The target was RuvA from Mycoplasmatota, a protein that recognizes Holliday junctions in DNA. Its binding site combined strands carrying aromatic and polar side chains, a loop with accessible backbone, and helices offering both hydrophobic and charged groups.

The target sequence: MLLYKLGEIVYKKSNNLIFGNKGDGYLVIVSDESRYKINEKVKLYLYEYITEYNKTTYGFKDFNELLLFLDLISIDKIGPKIAMGILDKGWENVVKLITQENWQEISKFPFVNESTARLLCVELSEKWTKIMNCKSKDKSSSKLKINKLKEILN

The starting binder, a nanobody: QVQLVESGGGLVQAGDSLRLACAASGITGLMIHQGWFRQAPGKEREYIARISVADNYPYYADSVKGRYTISRDNAKNTAYLQMNSLKPEDTANYYCAALLLIYRGGEPVKEDYWGQGTQVTVSS

Residues are numbered sequentially along each chain, without an antibody numbering scheme, and all mutations are in the binder. Every structure and binding effect described here came from computational prediction, not from laboratory measurement.

It was through S52Y, E111Q and D112T that the first mutant was made, and its predicted affinity fell sharply. S52 in CDR2 had only grazed target D71 and K127, while the two CDR3 acids had no stable partners. The mutant had no reliable docked structure. Tyrosine may have crowded a space suited to serine, although two negative charges were also lost.

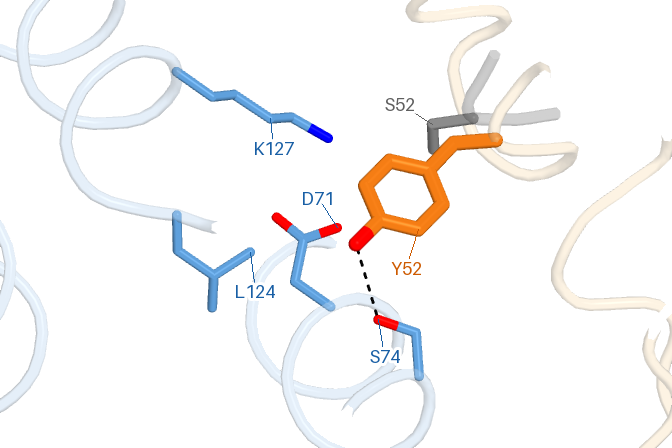
S52Y near target D71, S74 and K127, with the old side chain gray, the new one orange and target residues blue. Throughout, dashed lines are the polar contacts of just the one model drawn; the discussion ignores those that don't recur across predictions.

Predicted binding after L30D and D55E deteriorated greatly. L30 in CDR1 had rested against target Y47, and D55 in CDR2 had lain against target L67 while forming a salt bridge with K127. No clear binding mode emerged. Glutamate keeps the charge but extends its reach, which might have disturbed that pairing, and aspartate is a poor partner for an aromatic face.

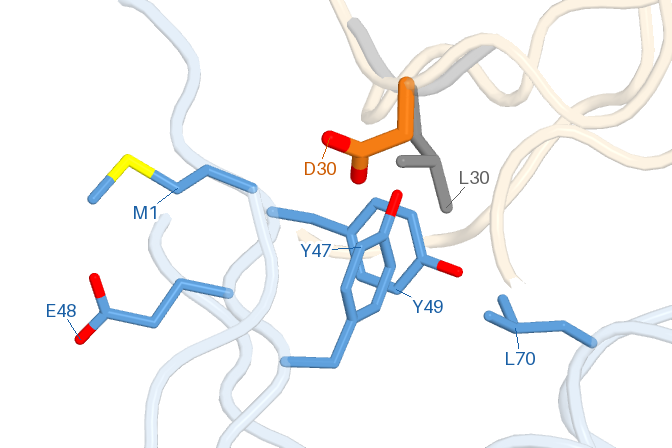
L30D overlaid on the parent complex, near target Y47, E48 and Y49.

All told, the Y57Q, L99Y mutant was predicted to bind far more weakly. Y57 in CDR2 had leaned on target K127, and L99 in CDR3 on target S74. The mutant could not be placed with confidence. A ring can shelter the hydrocarbon stem of a lysine, so losing it may have mattered, as may the extra bulk at position 99.

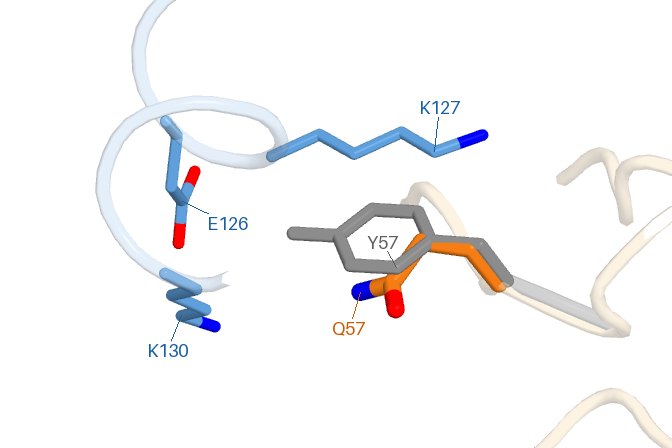
Y57Q overlaid on the parent complex, near target E126, K127 and K130.

Against the target, the L30F, Y57V form was predicted to perform much worse than the parent sequence. Both new side chains were hydrophobic, yet the docking became uncertain. Phenylalanine might have fitted poorly beside target Y47, or valine might have been too short to reach target K127.

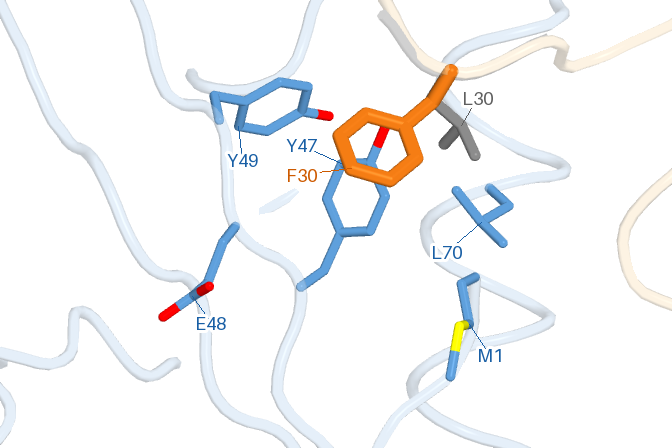
L30F overlaid on the parent complex, near target Y47, Y49 and L70.

With A54V and N56G in CDR2, predicted affinity rose. A54 had merely brushed target L67 and L70, whereas valine settled against F63 and L70, plausibly filling out a hydrophobic patch. Binder position 56 made no lasting contact before or after, though glycine may have let the loop adjust. Elsewhere, binder L30 gained target L2, and binder L101 gained packing and a backbone hydrogen bond with target Y47, while binder I32 lost target S74. Both mutations entered the parent sequence.

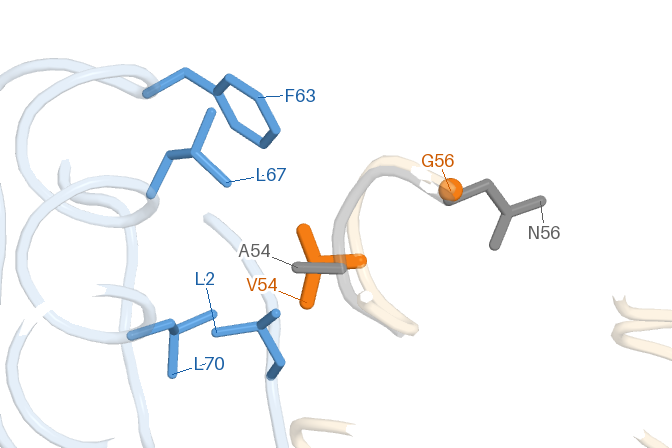
A54V and N56G, with target L2, F63, L67 and L70.

Modelled binding after H33T and Y103N improved. Position 33 in CDR1 only skimmed target S74 with either side chain. Y103 in CDR3 had lain against target Y49, T51 and T56 and hydrogen-bonded to T56, but asparagine kept only the Y49 contact. Binder Y59 gained target L124, and binder V54 lost target F63. These contacts did not readily explain the gain. Both mutations were carried forward.

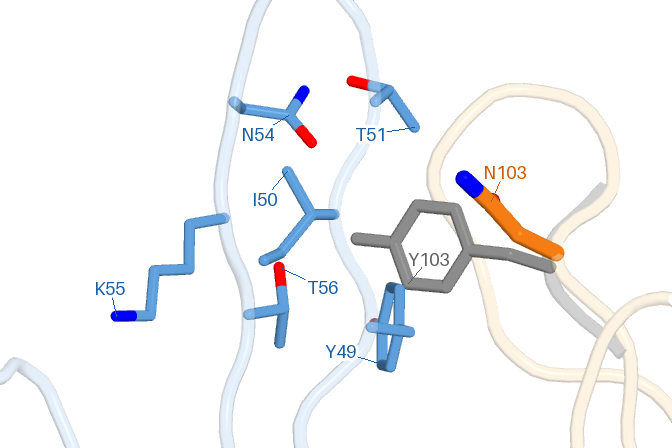
Y103N, with target Y49, T51, N54 and T56.

The S52R, G106A, P108Y mutant was expected to bind far more weakly. In CDR3, the backbone of G106 had hydrogen-bonded to target Y49, and P108 had nestled among target Y47, Y49, Y58 and P80. No dependable complex was obtained. Glycine and proline have unusual backbone preferences, so replacing them may have reshaped the loop. Arginine also put bulk at position 52, as tyrosine had earlier.

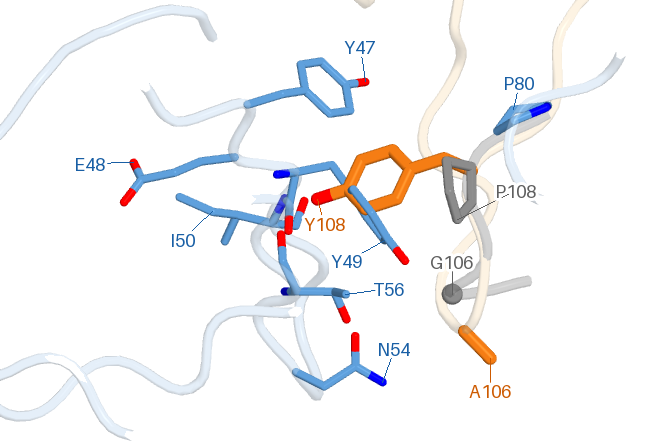
P108Y and G106A overlaid on the parent complex, near target Y47, Y49 and P80.

The D55N, Y59R form performed far below the parent sequence in prediction. Asparagine resembles aspartate in shape but cannot form its salt bridge with target K127. Arginine replaced a CDR2 ring that had rested on target L124. The mutant's placement was unresolved, perhaps because both mutations made the loop more positive near a target lysine.

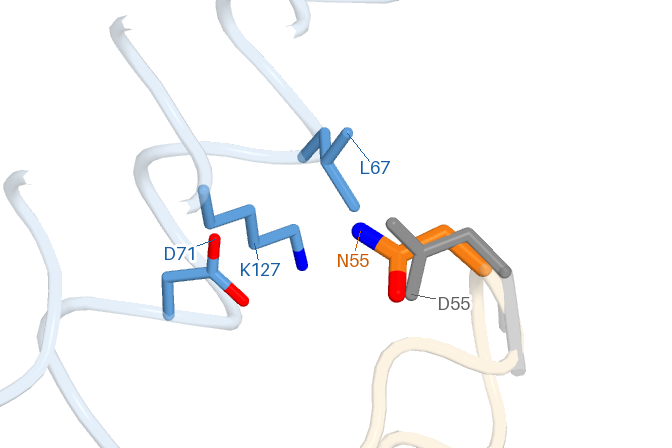
D55N overlaid on the parent complex, near target L67, D71 and K127.

Through I32T, D55E and K110G, predicted affinity dropped steeply. I32 had contacted target L70 and I73, and K110 in CDR3 had hydrogen-bonded to the backbone of target I73, I75 and I78. The binder now docked differently: T32 had no stable partner, E55 lay against target M1, and G110 just reached target L149. Weakening several anchors at once probably cost it the original orientation.

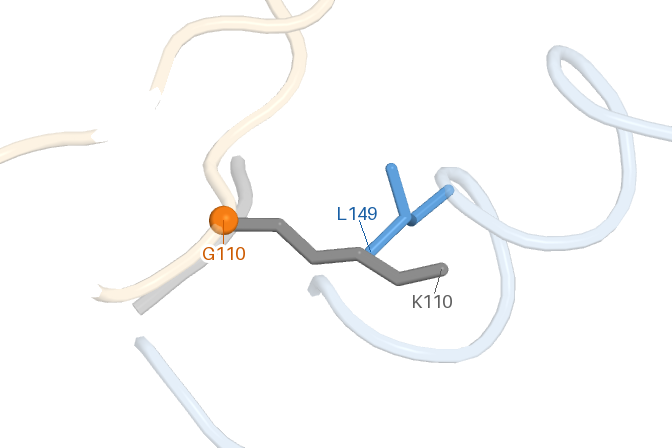
K110G near target L149, with the parent binder overlaid on the mutant's placement.

Computed binding after Y57F, L99K and L101F worsened greatly. L101 in CDR3 had fitted among target Y47, I73 and P80, where a rigid ring may have been too large. Lysine brought a charge to the contact with target S74, and F57 lacked the tyrosine hydroxyl. With no credible docking, these possibilities could not be separated.

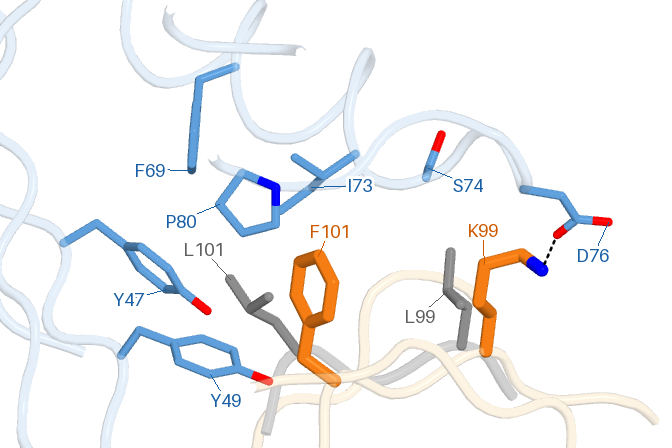
L101F and L99K, with target Y47, Y49, I73, S74 and P80.

Overall, the G106S, K110G mutant was predicted to bind much more weakly. It had no well-defined position on the target. Glycine cannot supply the lysine amino group that had presumably engaged the target loop's carbonyls, and serine may have restricted the turn that bonded to target Y49.

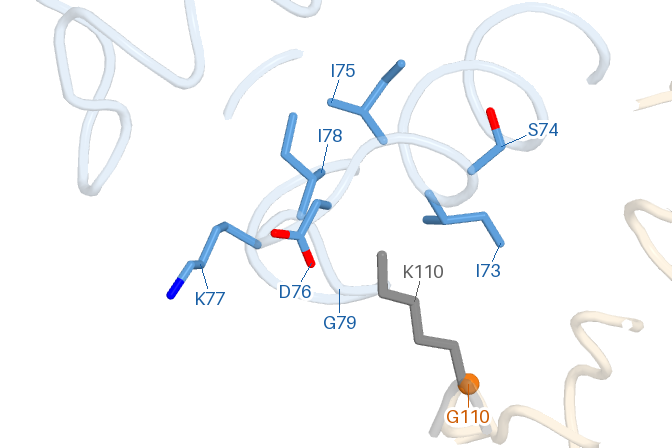
K110G overlaid on the parent complex, near target I73, I75 and I78.

Against the target, the L30G, Y59H, E107Q form was predicted to outperform the parent sequence. Glycine gave up leucine's packing with target L2 and Y47, but neighboring binder G29 gained a backbone-to-backbone hydrogen bond with target I50. Removing the side chain may have let CDR1 approach the strand. H59 lost target L124 and only grazed E123, while Q107 lost slight contacts with target Y49 and K81. Binder L101 gained packing against target Y49, and binder N103 a hydrogen bond to it. All three mutations were kept, their individual shares unknown.

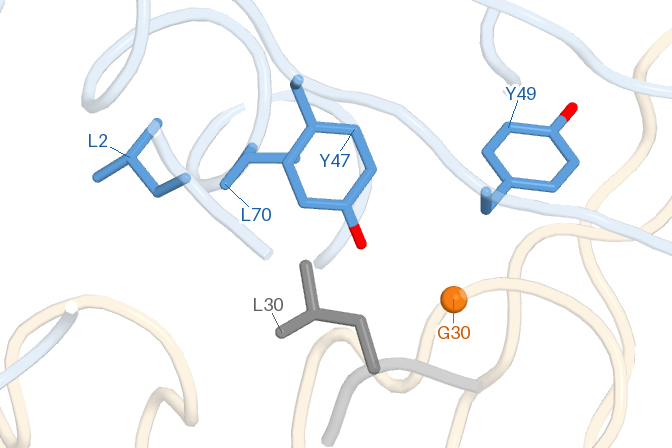
L30G, with target L2, Y47, Y49 and L70.

With Y57Q and I102L, predicted affinity fell a long way. The ring against target K127 was again removed, and the CDR3 residue resting on target T51 had its branch moved. No trustworthy complex resulted. Glutamine at position 57 had now appeared in two poor mutants, which cast more suspicion on it than on the leucine.

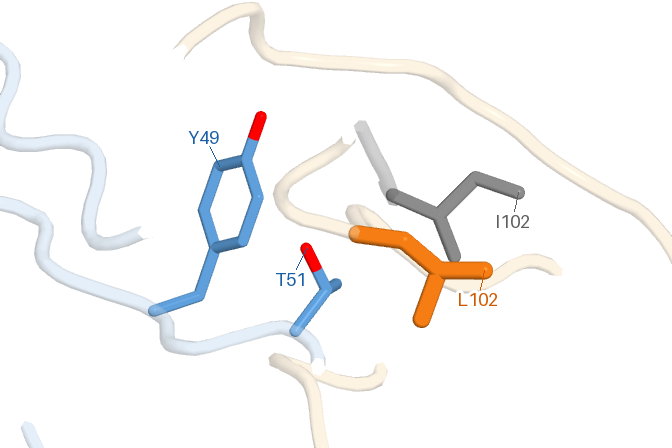
I102L overlaid on the parent complex, near target Y49 and T51.

Predicted binding after Y57L and L101M deteriorated severely. L101 had been cradled by target Y47, Y49, I73 and P80, and Y57 had still covered target K127. The mutant's docking was indeterminate although both replacements were hydrophobic, suggesting that shape mattered at one or both positions.

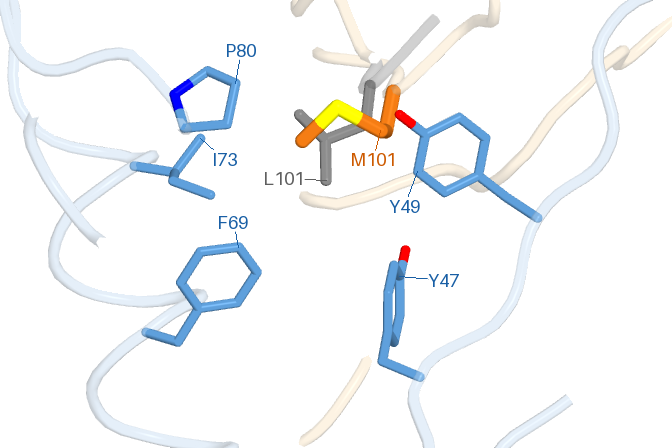
L101M overlaid on the parent complex, near target Y47, Y49, I73 and P80.

Taken together, G30M, H59K and K110F gave a mutant expected to bind far more weakly. Its orientation was left uncertain. Phenylalanine could not reproduce the hydrogen bonds of K110, and methionine restored bulk near target Y47 and Y49. Lysine at position 59 might have paired with target E123, but no such benefit was evident.

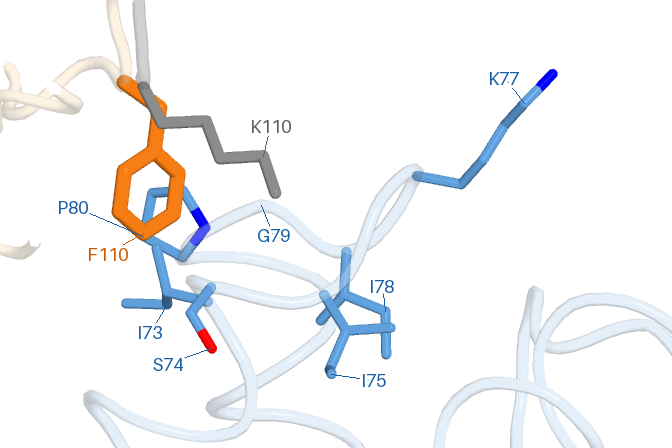
K110F overlaid on the parent complex, near target I73, I75, I78 and G79.

The I32T, Y57D, K110L form was predicted to fare much worse than the parent sequence. Threonine reduced the hydrophobic surface facing target L70, and leucine offered no hydrogen bond donor to the target loop. Aspartate could in principle have paired with target K127, but no convincing complex formed.

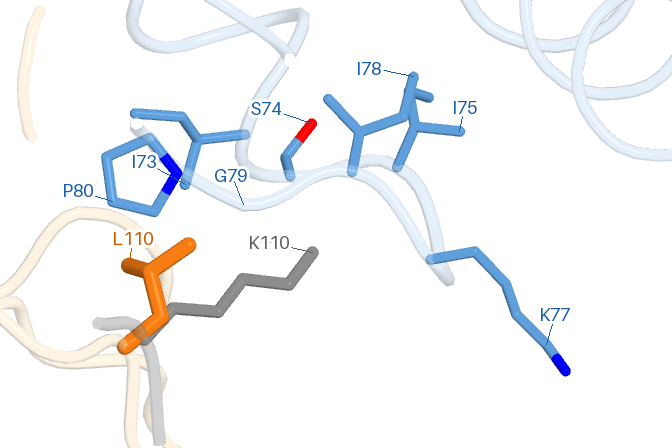
K110L overlaid on the parent complex, near target I73, I75, I78 and G79.

The best design therefore carried L30G, H33T, A54V, N56G, Y59H, Y103N and E107Q. It was predicted to bind far better than the starting nanobody, with a confidently modelled interface.

Its sequence: QVQLVESGGGLVQAGDSLRLACAASGITGGMITQGWFRQAPGKEREYIARISVVDGYPHYADSVKGRYTISRDNAKNTAYLQMNSLKPEDTANYYCAALLLINRGGQPVKEDYWGQGTQVTVSS

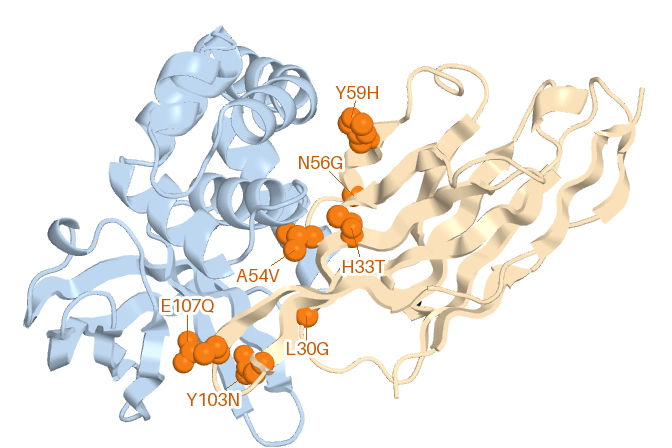
The whole final complex, with the target pale blue, the binder pale orange and side chains that differ from the start as orange spheres.

Since every mutant combined mutations, the lesson for any single position remained an inference. In CDR3, the predictions favored K110 donating hydrogen bonds to the target backbone at I73, I75 and I78, and L101 fitting among target Y47, Y49, I73 and P80. Around them, binder L99 met target S74, I102 met target T51, and P108 met target Y58 and P80. The small, polar N103 ultimately hydrogen-bonded to target Y49, T51 and T56.

On the helices, the predictions favored branched hydrophobic side chains, with binder V54 against target L67, L70 and I152, and binder I32 against L70. They also favored complementary charges, pairing binder R50 with target E123 and binder D55 with target K127, which the ring of Y57 flanked. In CDR1, glycine at position 30 accompanied a backbone bond to the target strand. The changes to avoid, judging from the combinations modelled, were bulk at binder position 52, replacement of G106 or P108, and even conservative substitutions for D55, Y57 or L101, along with any loss of the lysine at position 110.